# Tuning a nanobody against a Flavobacterium lipoprotein

The target was a lipoprotein from Flavobacterium, possibly a single domain of it, and the binder was a 113-residue nanobody. Every structure and binding outcome described here was predicted by computation, and none was measured.

Target sequence: MIDKIKTLINCVLLITLFSSCNNGILQDSEIKEAKVIIVKSGDKNLYASLCIYYYEKGEYESTLPYSLVMAYKYNDRDAYYNIYRTMIQINNGGEFNYETIKKLDKTSKEFALQNLIKSANLGCNSAKNELEKYHLEGTLKK

Starting nanobody: DVQLQASGGGSVQAGGSLRLSCVASQNISSFRSMGWYRQVPGSQRERVALIIKDLFFYAGSVEGRFTISRDNAKNSIYLQMNNLKPEDSAVYYCRAKGKRVYWGQGTQVTVSS

Modelled complex:
Amino acid sequence: MIDKIKTLINCVLLITLFSSCNNGILQDSEIKEAKVIIVKSGDKNLYASLCIYYYEKGEYESTLPYSLVMAYKYNDRDAYYNIYRTMIQINNGGEFNYETIKKLDKTSKEFALQNLIKSANLGCNSAKNELEKYHLEGTLKK
Amino acid sequence: DVQLQASGGGSVQAGGSLRLSCVASQNISSFRSMGWYRQVPGSQRERVALIIKDLFFYAGSVEGRFTISRDNAKNSIYLQMNNLKPEDSAVYYCRAKGKRVYWGQGTQVTVSS
Repeated sequence: MIDKIKTLINCVLLITLFSSCNNGILQDSEIKEAKVIIVKSGDKNLYASLCIYYYEKGEYESTLPYSLVMAYKYNDRDAYYNIYRTMIQINNGGEFNYETIKKLDKTSKEFALQNLIKSANLGCNSAKNELEKYHLEGTLKK
Repeated sequence: DVQLQASGGGSVQAGGSLRLSCVASQNISSFRSMGWYRQVPGSQRERVALIIKDLFFYAGSVEGRFTISRDNAKNSIYLQMNNLKPEDSAVYYCRAKGKRVYWGQGTQVTVSS
């Protein structure tokens, strides 16, 4: 009887751990370690998971330090794009609209577009499509 | 309770296309996040594609081949899967997140060589 209860408890614990792994989503308890690994190793999949964790909480600005690390230390294509998006969102109440670029001061605009252009040059299709909006509107000179 | 009904799975040859649908029992505009995960037996579920507000995420292995979309009027999301490969074979699950996480039942996709 005790052995059956112990086995059941162990099965429940294993199912709980398996369910957490099956979700592929970072739990609150995993965030501190994820940040350490991202900074030290540039783990792209873990970086994506951290971004999703914050985006699902509406805390998009919290990704910015890790996007900066991933971009400028590890040259991650998507991190450059994420820096651009985050700068737009910060200046538009969390909403992403390319027309917000007009609200940014000169230095902020140049930094945001520099990251967008870098991401596009590394092959990010989302960044290329975003740049095309600026070219079609005539906001950017060649 | 929110119910998510996934459909559109099936068997196709490599290079083929499939379109998955996920219909929610409630208004999907209230969910911050919706998307697709997939699982091969004995492995963890892996993220395939997500929509989080206006943000789109794709696994690197499917980028350029898969497209996620949302139709709020039909309370549905879709996954258009083009140029399918045998390694895309899995059970595909719809996921929605508001205050809680909801999972659909899953739909089998099988891609033969």

Residues are numbered sequentially along each chain, without an antibody numbering scheme.

The starting design sat against a largely helical surface. The binder's Arg32 and Ser33 (CDR1) and Arg95 and Lys97 (CDR3) gathered around target Glu56. In CDR2, its Leu50, Ile52, Leu55 and Phe57 covered a patch formed by target Ile52, Tyr55 and Arg85. The framework also took part, with Tyr37 against target Ile25, Arg47 hydrogen-bonded to target Ser49 and Glu63 paired with target Arg77.

Each mutant carried one new substitution and was compared with the parent, meaning the best design up to that point.

## 1. I52M

I52M, in CDR2, left the modelled interaction about the same, and the parent stayed. The branched isoleucine had touched target Ile52, Tyr55 and Glu56, whereas the more flexible methionine reached only Tyr55. Meanwhile, binder Asp54 gained a hydrogen bond to target Tyr81 and contact with target Arg85 and Phe96, which may have offset the loss.

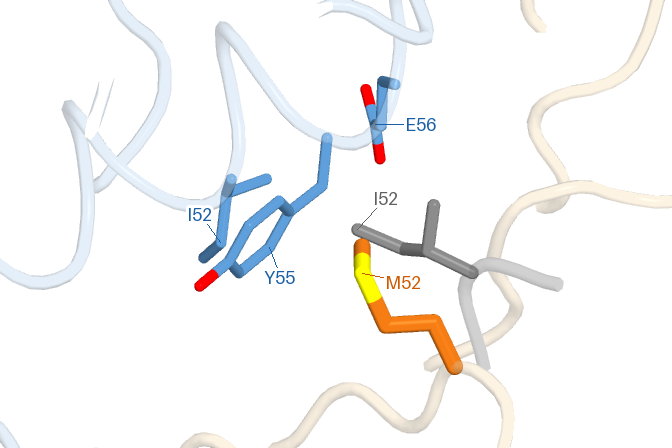
I52M beside target Ile52, Tyr55 and Glu56, with the old side chain in gray, the new one in orange and target residues in blue. These views use one predicted model apiece and draw its polar contacts as dashes; the discussion ignores those that don't recur across predictions.

## 2. F56I

F56I was computed to be favorable, and this mutant became the parent. Neither the aromatic ring nor the smaller isoleucine at this CDR2 position made lasting contact with the target, so the contacts did not explain the gain. An effect on the loop's shape was one possibility.

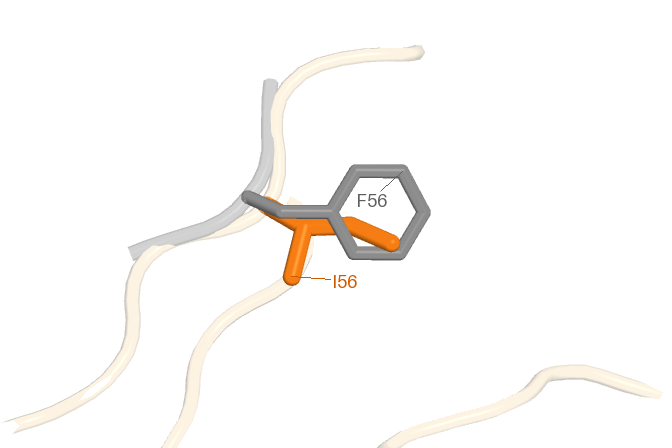
F56I, with no target residue near enough to be drawn.

## 3. R95I

With R95I in CDR3, predicted binding was essentially unchanged, and the substitution was not kept. The arginine's salt bridge to target Glu56 gave way to a glancing contact with target Ile25.

Elsewhere, binder Arg32 lost its contact with Glu56, and binder Lys53 and Asp54 lost their salt bridges to target Glu95 and Arg85. In exchange, binder Phe57 reached target Ala48, and binder Glu63 engaged target Asn125 and the backbone of Ser126. These shifts seem to have cancelled out.

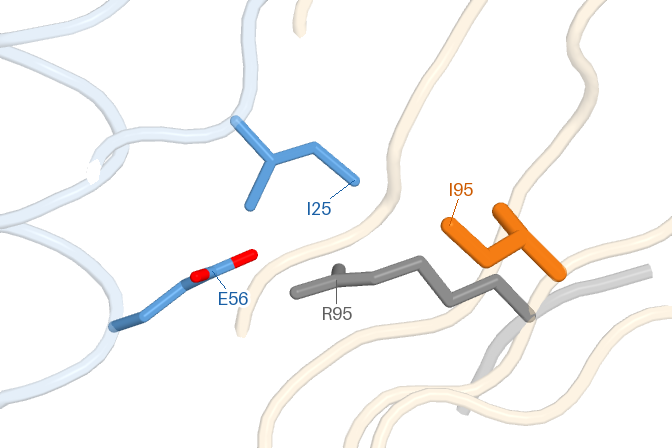
R95I with target Ile25 and Glu56.

## 4. R32H

The modelled interaction got weaker with R32H, so CDR1 kept its arginine. Both side chains lay against target Glu56, and the contacts alone gave no explanation. Histidine is shorter and mostly neutral, so it may have complemented that acidic residue less well.

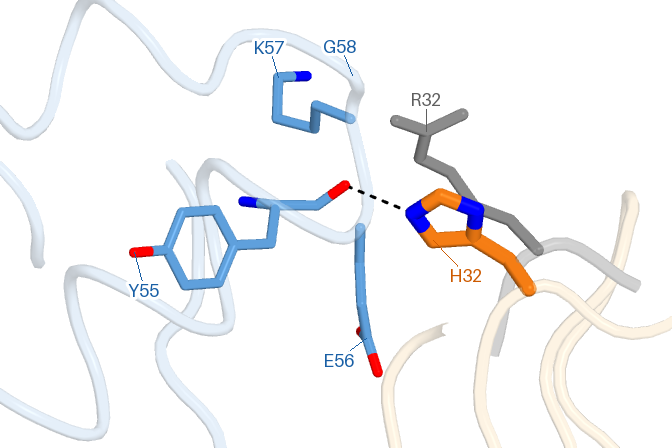
R32H with target Tyr55, Glu56, Lys57 and Gly58.

## 5. K97G

K97G, in CDR3, was computed to be unfavorable and was dropped. Lysine had rested against target Glu56, which glycine only grazed. Binder Ile52 also lost contact with Glu56, although binder Arg32 gained a hydrogen bond to the backbone of target Lys57. Removing a long, positive side chain from beside a carboxylate probably cost both packing and electrostatic attraction.

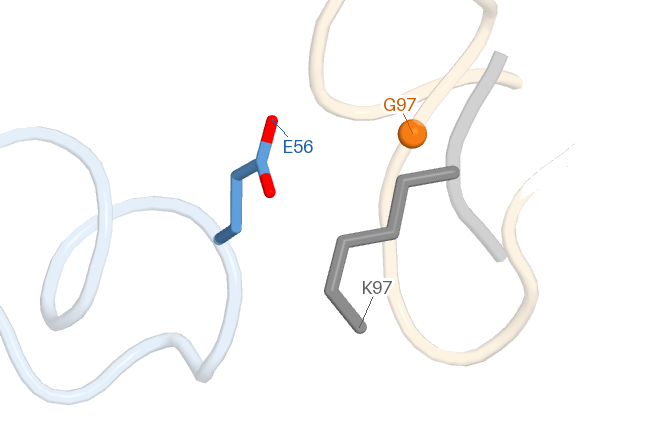
K97G with target Glu56.

## 6. K97H

K97H also weakened the modelled interaction, and the parent stood. Histidine kept lysine's contact with target Glu56 and even added a hydrogen bond to it. Together with the glycine result, this suggested that lysine's charge or reach mattered more than simply touching the glutamate.

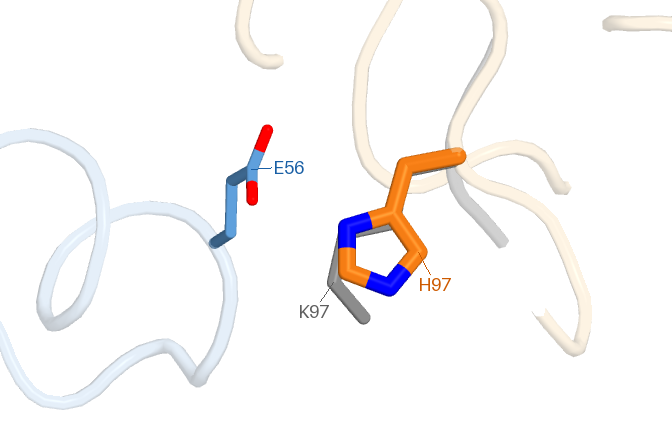
K97H with target Glu56.

## 7. S33Q

S33Q was computed to be strongly unfavorable and was discarded. The small CDR1 serine had nestled against target Glu56 and hydrogen-bonded to it. With glutamine, the nanobody could not be placed reliably, so its new contacts were unknown. Glutamine can form hydrogen bonds too, but it may have been too long for the space.

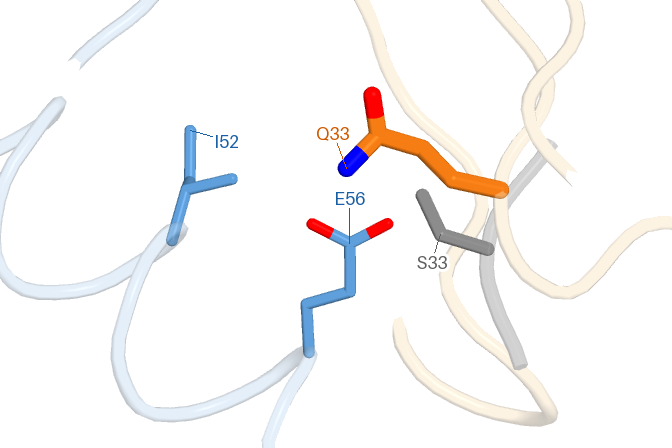
S33Q with target Ile52 and Glu56.

## 8. L55P

Predicted binding got weaker with L55P, which was not carried forward. The CDR2 leucine had lain against target Tyr55 and Arg85, while proline kept only Arg85. Losing the aromatic contact without a replacement was a plausible cause, as was proline's restriction of the loop backbone.

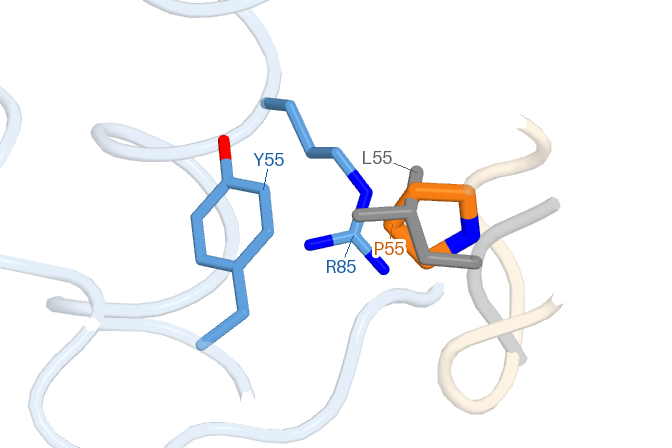
L55P with target Tyr55 and Arg85.

## 9. D54V

D54V, also in CDR2, was computed to be unfavorable, so aspartate stayed. In the parent it formed a salt bridge with target Arg85. Valine made a nonpolar contact with target Phe96 instead, and neighboring binder Lys53 lost its bridge to target Glu95. The new contact apparently did not compensate, though both bridges had vanished in mutant 3 without a net penalty.

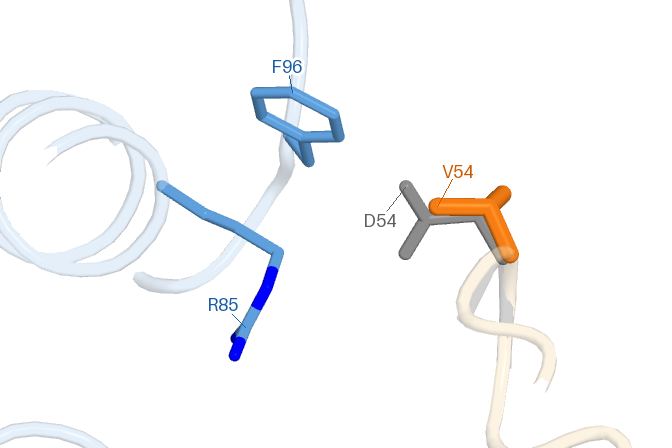
D54V with target Arg85 and Phe96.

## 10. L55Q

L55Q made no appreciable difference to the modelled interaction and was not adopted. Glutamine gave up leucine's contact with target Tyr55, stayed against target Arg85 and hydrogen-bonded to both Arg85 and Asn82. Binder Arg47 also gained a backbone-to-backbone hydrogen bond with target Asn23. Polar gains may have balanced the lost packing.

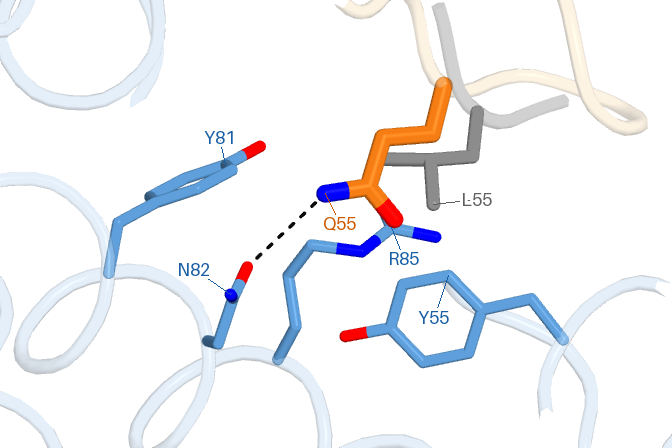
L55Q with target Tyr55, Tyr81, Asn82 and Arg85.

## 11. L55I

L55I was computed to be roughly neutral, leaving the parent in place. Isoleucine, an isomer of leucine, preserved the contacts with target Tyr55 and Arg85. Binder Asp54 lost its salt bridge to Arg85, another sign that this pairing was not decisive alone.

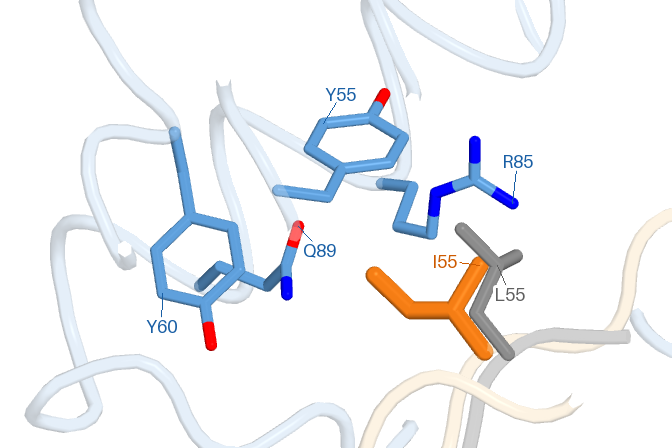
L55I with target Tyr55, Tyr60, Arg85 and Gln89.

## 12. L55R

The modelled interaction got stronger with L55R, which joined F56I in the new parent. Arginine retained leucine's packing against target Tyr55 and Arg85 and added hydrogen bonds to target Tyr55 and Asn82. Its long stem and polar tip seemed to combine what isoleucine and glutamine had offered separately.

The gain came despite like charges drawing close: the new arginine sat near target Arg85, and binder Asp54 near target Glu95. Judging by charge alone would have been misleading.

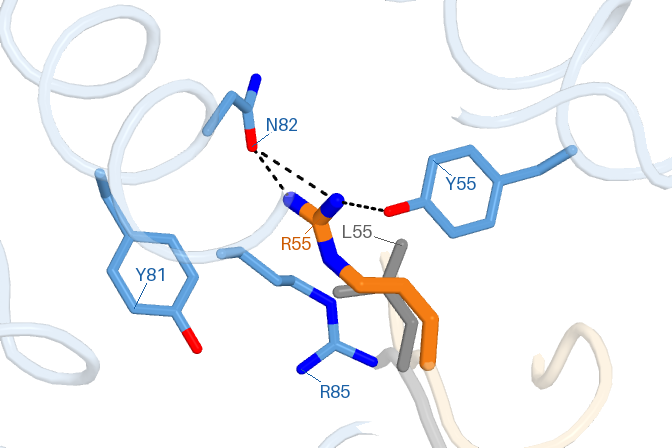
L55R with target Tyr55, Tyr81, Asn82 and Arg85.

## 13. R95I

R95I, now made in the parent carrying L55R, was computed to be favorable and was kept. As before, the salt bridge to target Glu56 disappeared and isoleucine only brushed target Ile25. Binder Phe57 gained contact with target Cys51, while binder Glu63 left target Arg77 and hydrogen-bonded to the side chain and backbone of target Asn125.

Since isoleucine touched so little, the benefit probably came from the interface resettling. The only sequence difference from mutant 3 was L55R, so the predicted value of this substitution depended on its background.

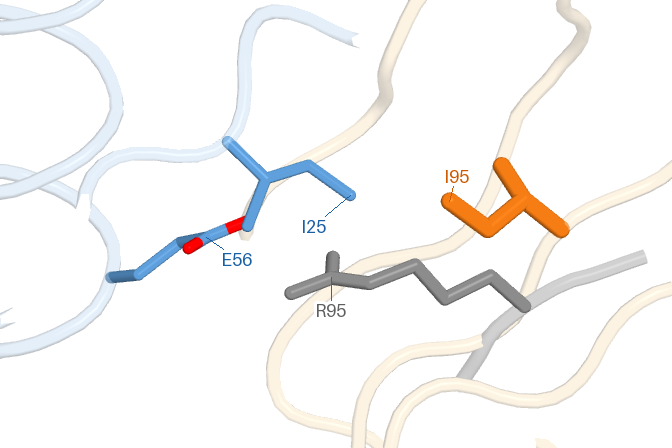
R95I with target Ile25 and Glu56.

## 14. S33L

S33L weakened the modelled interaction and was rejected. Leucine lost serine's hydrogen bond to target Glu56 and made only marginal contact with that residue and target Ile52. A new contact between binder Trp103 and target Asn23 did not make up for it. Both larger replacements for serine had fared worse, consistent with a tight site suited to a small hydroxyl.

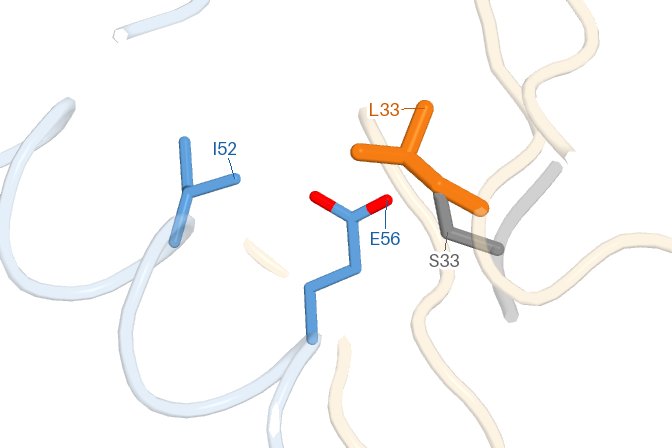
S33L with target Ile52 and Glu56.

## 15. K97Q

K97Q was computed to be unfavorable, so lysine remained. In this parent it lay against target Ile25 and Glu56 and formed a salt bridge with the latter, whereas neutral glutamine scarcely reached Glu56. Binder Arg32 traded its packing against Glu56 for a salt bridge, and binder Ser33 lost its packing there. As with glycine and histidine, the loss of a long cationic side chain was the likely problem.

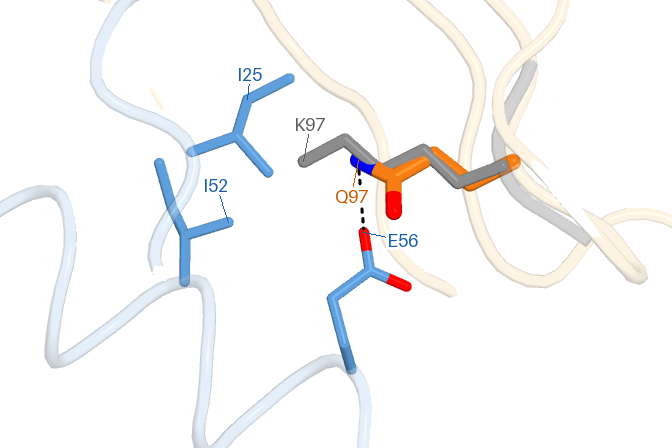
K97Q with target Ile25, Ile52 and Glu56.

## The best design and what the target wants

The best design was mutant 13, carrying L55R, F56I and R95I. Its predicted binding was far stronger than that of the starting design, and its interface was modelled with confidence.

Final nanobody: DVQLQASGGGSVQAGGSLRLSCVASQNISSFRSMGWYRQVPGSQRERVALIIKDRIFYAGSVEGRFTISRDNAKNSIYLQMNNLKPEDSAVYYCIAKGKRVYWGQGTQVTVSS

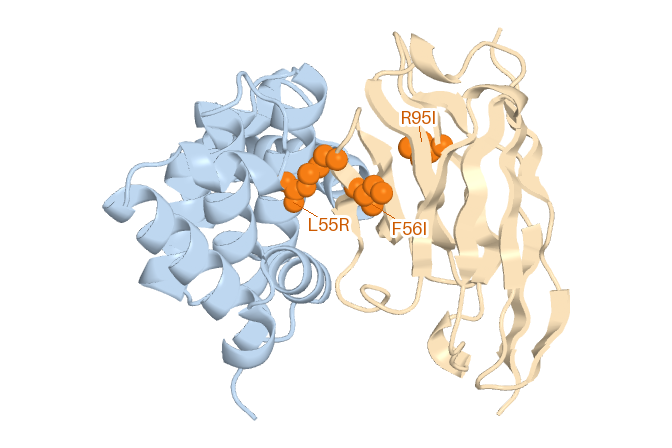
The whole final complex, with the target in pale blue, the binder in pale orange and side chains that differ from the start as orange spheres.

Around target Glu56, the predictions favored a small hydrogen-bonding serine at binder position 33, flanked by the long, positive Arg32 and Lys97. Not every charge there was needed, since isoleucine was preferred over arginine at binder position 95 once L55R was present.

The patch around target Cys51, Ile52 and Tyr55 was covered by the binder's hydrophobic Leu50, Ile52 and Phe57. At its polar edge, the predictions favored arginine at binder position 55, able both to pack and to hydrogen-bond to target Tyr55 and Asn82. They also preferred isoleucine to phenylalanine at binder position 56, for reasons the contacts did not reveal. Framework Tyr37, Arg47 and Glu63 completed the interface at target Ile25, Ser49 and Asn125/Ser126, though they were never varied.

On the binder, the predictions argued against enlarging Ser33, removing the positive charge of Arg32 or Lys97, placing proline at position 55, or replacing Asp54 with valine.